# Editing a minibinder against a DinB family protein

The target is a DinB family protein from a Cytophagales bacterium.

Target sequence: MKTVLVAWLLTAFTTCLMAQTAADFPFKDISETPENYTPETLAVRMIQGLGFRYYWATEGLRPQDLAYRPTEEASSTLETLQHIYGLSNMIVQATKNESNVRVRSEDWDLEKLRVETLTNLETAIESLTTDPAPLAEREMIWGQGENRSTLPFWNVINGPLADAIYHTGQVVSFRRTSGNPLPKGVNVLTGTRRGQ

Starting binder: MSVSELLEKLAEVLKDPEKRKDFAKAMGATGVHALERIFVEGEVDNTQLRLLLKYAKRGLEKATNPEVKELIEDIIEEVEEKLEEIKKS

Predicted structure:
Amino acid sequence: MKTVLVAWLLTAFTTCLMAQTAADFPFKDISETPENYTPETLAVRMIQGLGFRYYWATEGLRPQDLAYRPTEEASSTLETLQHIYGLSNMIVQATKNESNVRVRSEDWDLEKLRVETLTNLETAIESLTTDPAPLAEREMIWGQGENRSTLPFWNVINGPLADAIYHTGQVVSFRRTSGNPLPKGVNVLTGTRRGQ
Amino acid sequence: MSVSELLEKLAEVLKDPEKRKDFAKAMGATGVHALERIFVEGEVDNTQLRLLLKYAKRGLEKATNPEVKELIEDIIEEVEEKLEEIKKS
């Protein structure tokens, strides 16, 4: 009974995700800022900035855009998005004090990459805003038990967070070359799009 | 309502394409994803529950179909119960 119900629910949820072309993805607009300045809200705002850049960098990408690479040796746009997904995992896992777990995304299409990445960023923000642990207590973690190793949250900031922002800039540039530049009016300073 | 009863109601509502569309639009991509992580994949933790609660409360305001609204209300109730269970453990 429960096994059959769970299998049916997986199909229904997949159908819901596949039908969400007009669905509300987070970070389309980040004009609302945190209420005050703390280490945690500063990290939240940086993640919001990444989310906004990623949302618009990935909006309306076509198969030919995903296949584009600047040279044969360079990462494609799709491979760059797979890398950003991996960075988003590192970000969210650190905010939750969970060990980094590699999740393979090589078989994912654009829609799957978008929902997984943007949801990771939303989850990271939720962790930072609702868990009372100070930022200083949140670590990047690898392994478990006696094989456990860590880096402080400082390394989340200069590492995966900064690297992900850098890579969204690469996607923006690749889109110009593959003939599908960002929509007009996207303003990273305000976190809005004109006419939104 | 039990988790089993919630899952049966979810399955029934999502069979109908129009109710499924209303639910997906109301909950948003993040809400549907969080629901799947918690109730299908078993990722029951405080952050995922709070994220689902946030999007379910917003979704209740957006949903238009009465059965979809009732489903979202039941999701909210179940999530709040699970949050209380974690608080006690």

Every structure described here, and every gain, loss or lack of change, is a computational estimate rather than a measurement.

1. Y55E replaces a tyrosine in the binder's helix 4 that lies against target E122 and hydrogen-bonds to it. The variant is predicted to bind far more weakly than the starting design and is set aside. It cannot be placed reliably on the target, but the likely trouble is a carboxylate facing another carboxylate, with the ring gone as well.

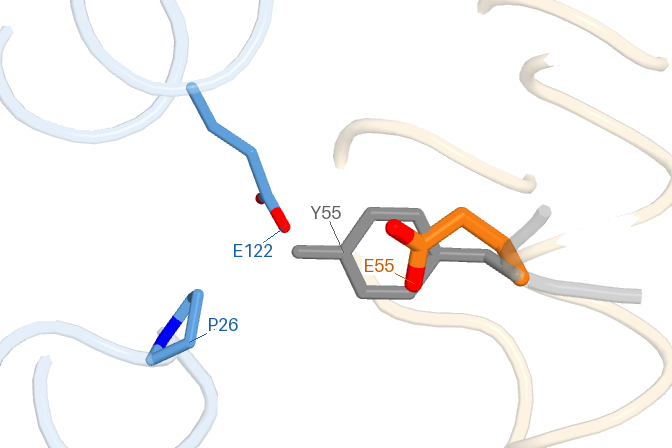
Y55E near target P26 and E122, with the old side chain gray, the new one orange and target residues blue. Dashes in these pictures mark polar contacts in a single prediction; the text follows the consensus of the predictions, so the two can differ.

2. V32R puts arginine in helix 3, where valine touches target F13. It ranks far worse than the start and is dropped. No dependable binding arrangement emerges; a long, charged side chain probably sits badly on this nonpolar surface.

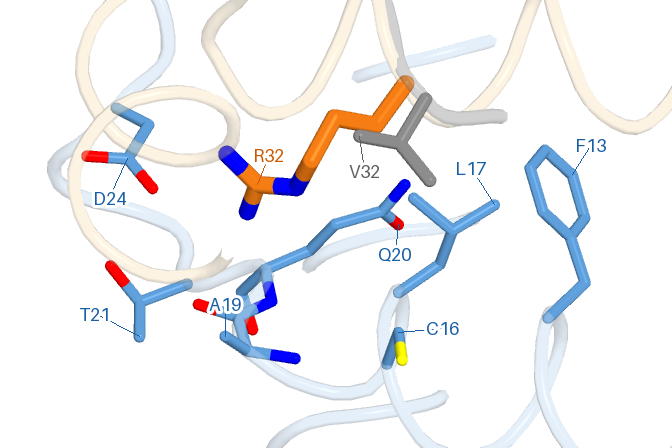
V32R with target F13, C16, L17 and nearby residues.

3. A29P alters a helix 3 alanine that contacts target F25 and makes a main-chain hydrogen bond with target D24. The edit is predicted to be harmless, but without a gain it is not kept. Proline touches target Q20, D24 and F25, which may offset losing the hydrogen bond and binder L51's contact with target E122.

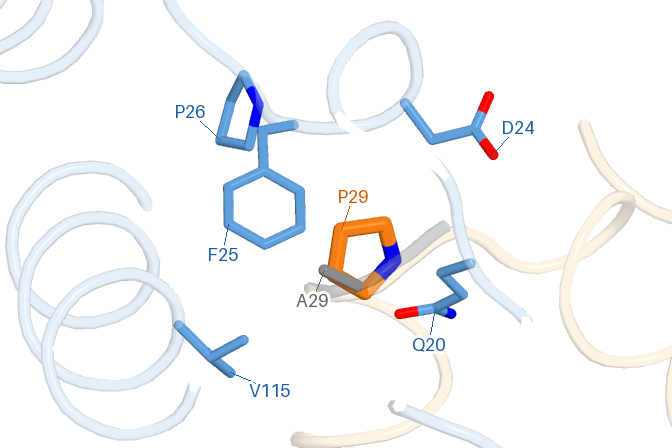
A29P among target Q20, D24, F25, P26 and V115.

4. L7D swaps a helix 1 leucine, resting on target L9, for aspartate. This variant is predicted to bind more weakly, so the starting design remains the current lead. Aspartate meets target L5 instead, while binder L10 and A24 lose target L9 and Q20, respectively. A charge among leucines plausibly loosens the packing.

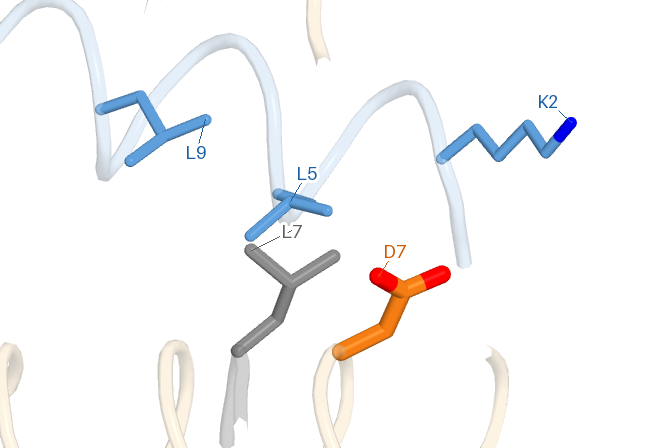
L7D beside target K2, L5 and L9.

5. T30V exchanges a hydroxyl for a methyl in helix 3, where threonine touches target E122. The variant is predicted to bind more tightly and becomes the current lead. Valine keeps that contact and adds target P26 and T119. Since the size hardly changes, the site seems to prefer a nonpolar group against the proline ring and neighboring side-chain carbons.

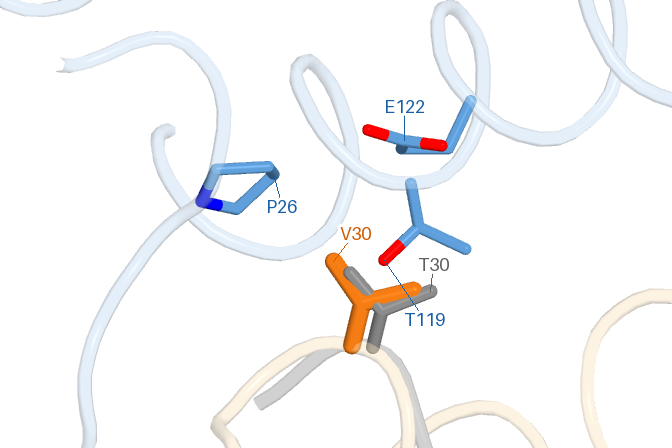
T30V with target P26, T119 and E122.

6. V40I enlarges a helix 3 valine that contacts target L10 in the current lead. The ranking is essentially unchanged, and valine stays. Isoleucine also reaches target L9 and F13, and binder V32 picks up target L17, but the extra contact brings no evident benefit.

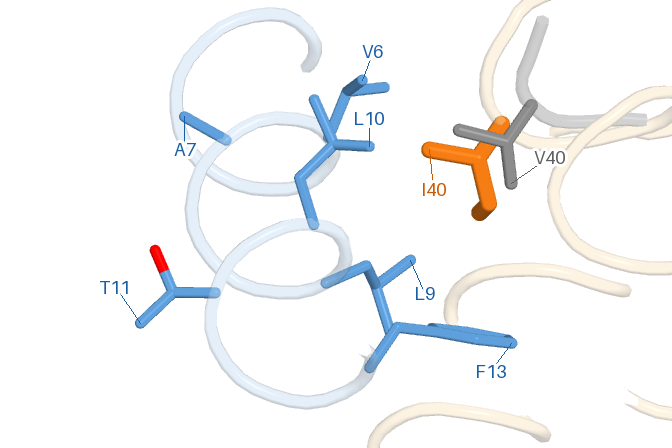
V40I alongside target L9, L10, F13 and their neighbors.

7. R50N shortens a helix 4 arginine that lies across target E126 and T130. Predicted binding holds about level, and the edit is not adopted. Asparagine touches the same residues, although binder Q48 loses its hydrogen bond to target T123. Arginine's charge and length both appear dispensable.

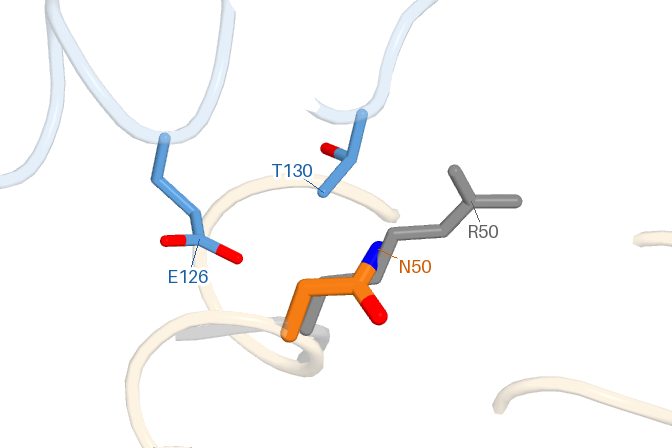
R50N opposite target E126 and T130.

8. L7F puts a ring in place of the helix 1 leucine, which has no persistent target contact in the current lead. The variant ranks about the same, and leucine is retained. Phenylalanine finds no lasting partner either. Unlike aspartate, it preserves the position's nonpolar character, which may be why it is tolerated.

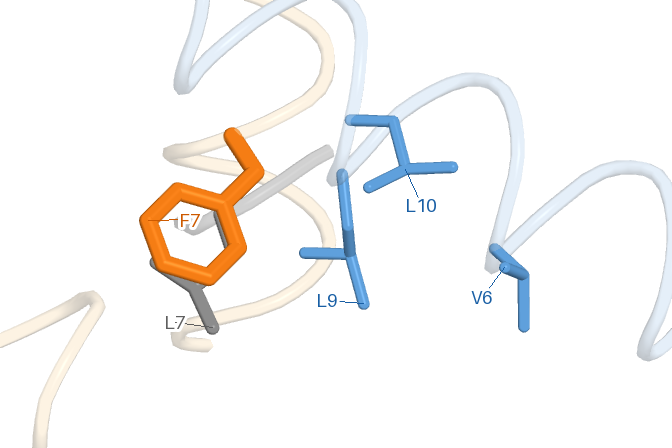
L7F near target V6, L9 and L10.

9. E8L replaces a helix 1 glutamate that makes no consistent contact with the target. It is predicted to be harmless and is not carried forward. Leucine reaches target V6, binder A11 meets target F13, and binder F23 and V32 meet target L17. Again, more contact with this greasy stretch does not by itself improve the ranking.

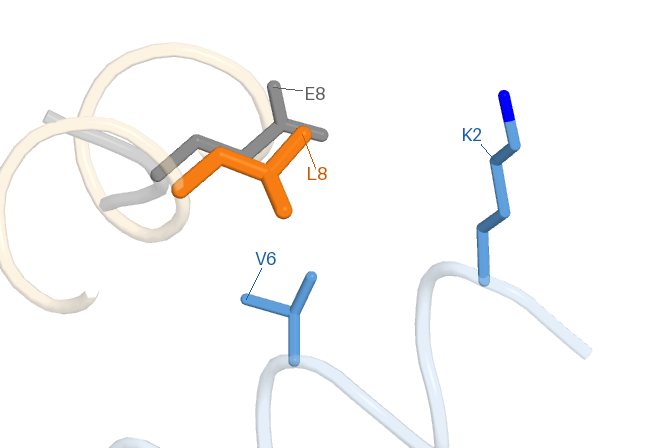
E8L with target K2 and V6.

10. Y55R puts a positive charge where the helix 4 tyrosine leans on and hydrogen-bonds to target E122. The edit is predicted to be very harmful, and tyrosine stays. Arginine forms a salt bridge with E122 and binder R50 gains a hydrogen bond to target T130, but binder K54 loses its own bridge to E122. With either charge faring badly, the neutral ring and its hydroxyl are probably what matter.

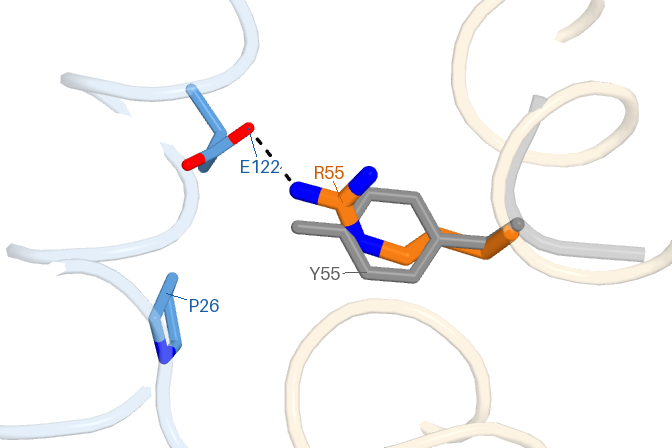
Y55R beside target P26 and E122.

11. R50L substitutes leucine for the helix 4 arginine over target E126 and T130. It ranks far worse than the current lead and is discarded. The binder docks differently, with leucine against target E111, K112 and V115. Given that asparagine is tolerated, lost polarity is a likelier cause than lost charge.

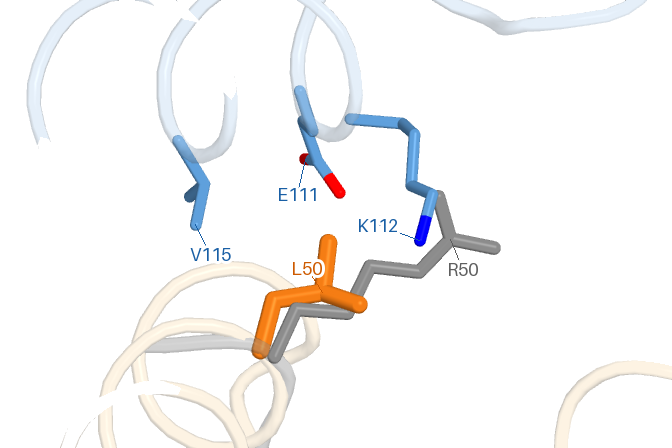
R50L near target E111, K112 and V115, with the old binder superimposed on the new pose.

12. V32L lengthens a helix 3 valine that only grazes target L17 in the current lead. The edit is predicted to be helpful and is carried forward with T30V. Leucine settles against L17, apparently supplying the reach that valine lacks without the charge that arginine brings.

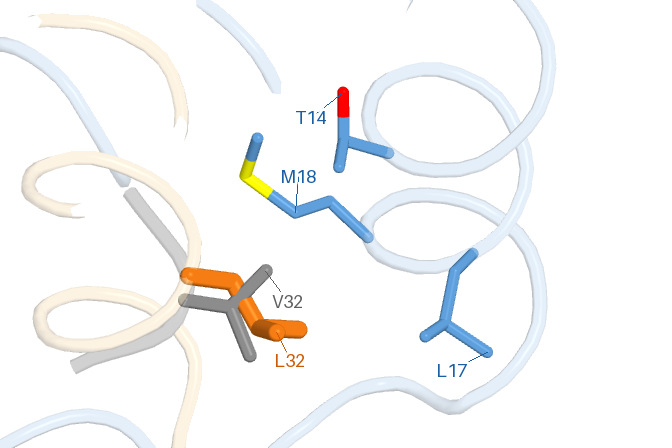
V32L with target T14, L17 and M18.

13. T47E changes a helix 4 threonine nestled among target T123, E126 and S127. The variant is predicted to bind more weakly, so threonine remains. Glutamate keeps T123 and S127 but trades E126 for target K96, and helix 1's contacts rearrange. A longer, acidic side chain may fit poorly so near the target's E126.

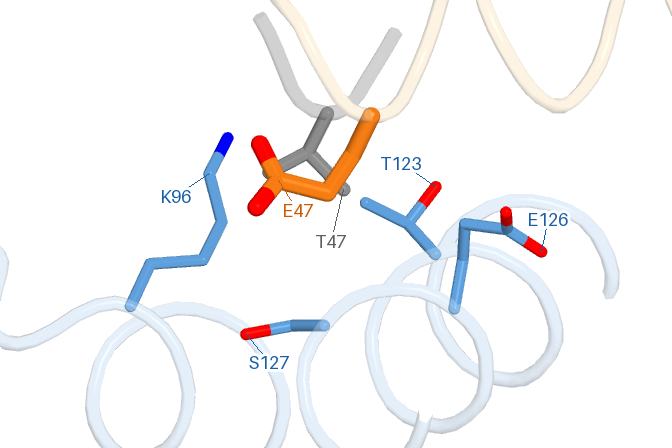
T47E among target K96, T123, E126 and S127.

14. V40Q places an amide in helix 3 where valine touches target L10. It ranks about level with the current lead, which stands. Glutamine hydrogen-bonds to target T11, while the bond from binder Q48 to target T123 disappears. With isoleucine also neutral, this position seems to contribute little.

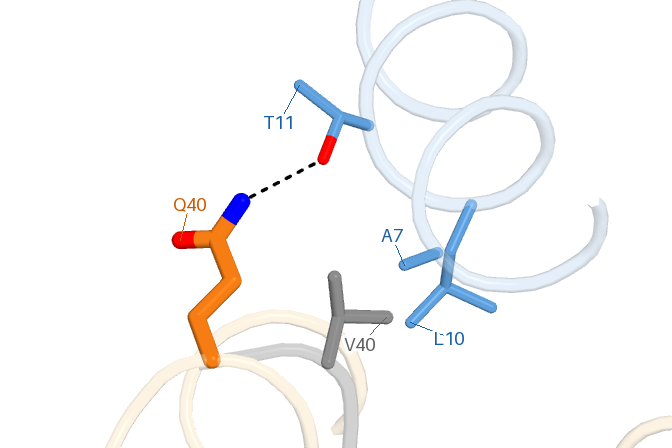
V40Q beside target A7, L10 and T11.

15. R50Y brings an aromatic ring to helix 4, where arginine contacts target E126 and T130. This is predicted to be harmful and is not kept. The binder shifts, taking tyrosine to target E111, K112 and V115. Some contacts form elsewhere, but binder A29 loses target D24 and F25, and binder V30 loses target T119. Like leucine, a largely hydrophobic side chain here may encourage a poorer placement.

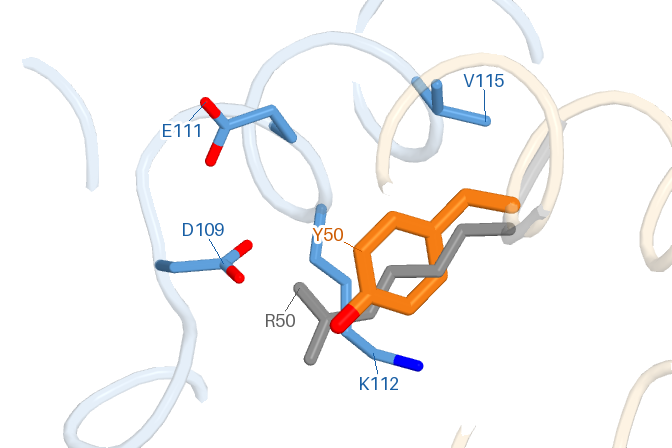
R50Y near target D109, E111, K112 and V115, with the old binder superimposed on the new pose.

16. H33N replaces a helix 3 histidine that sits against target V115, E116 and T119 and hydrogen-bonds to E116. The variant ranks better and becomes the current lead. Asparagine retains the V115 contact and hydrogen-bonds to both E116 and T119. Binder R37 now touches T119 and hydrogen-bonds to target N120. The compact amide probably permits a closer polar network, outweighing the approach of binder E41 to the similarly charged E116.

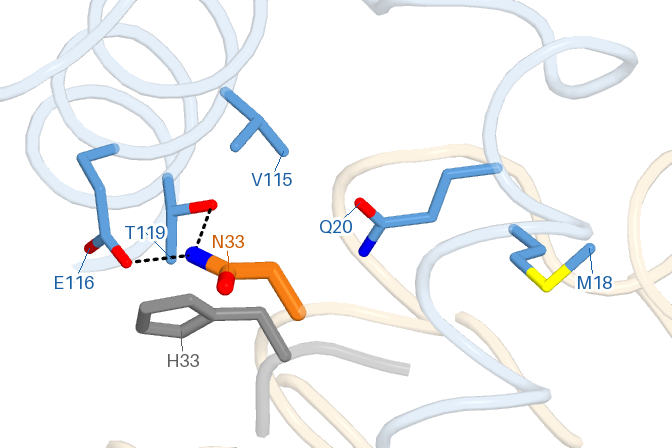
H33N with target M18, Q20, V115, E116 and T119.

The best design overall combines T30V, V32L and H33N, all in helix 3. It ranks far better than the start, and its interface is modelled with confidence.

Final binder: MSVSELLEKLAEVLKDPEKRKDFAKAMGAVGLNALERIFVEGEVDNTQLRLLLKYAKRGLEKATNPEVKELIEDIIEEVEEKLEEIKKS

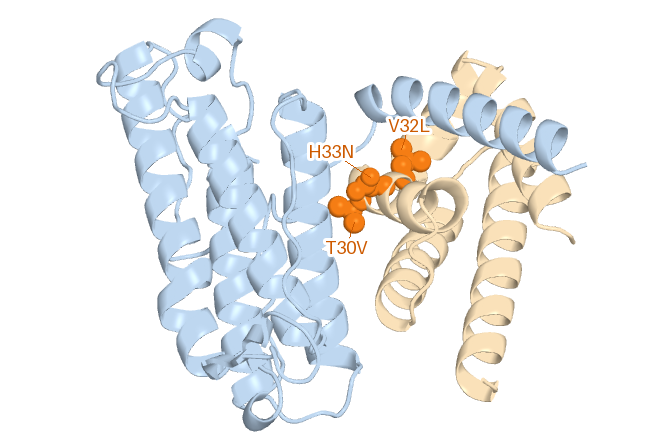
The final complex, with the target pale blue, the binder pale orange and side chains that differ from the start as orange spheres.

The predictions favor an interface carried by binder helices 3 and 4, mainly against the target helix spanning V115 to T130. In helix 3 they favor a small nonpolar side chain at 30, leucine at 32 and a compact hydrogen-bonding amide at 33, with R37 bridging to target E116. In helix 4 they favor keeping threonine at 47, a polar residue at 50 and tyrosine at 55, beside K54 and its salt bridges to target E122 and E126.

They argue against either charge at binder position 55, arginine at 32, acids at 7 and 47, and leucine or tyrosine at 50. Positions 8 and 40 tolerate the edits tried, but added hydrophobic contact there earns no predicted gain in binding.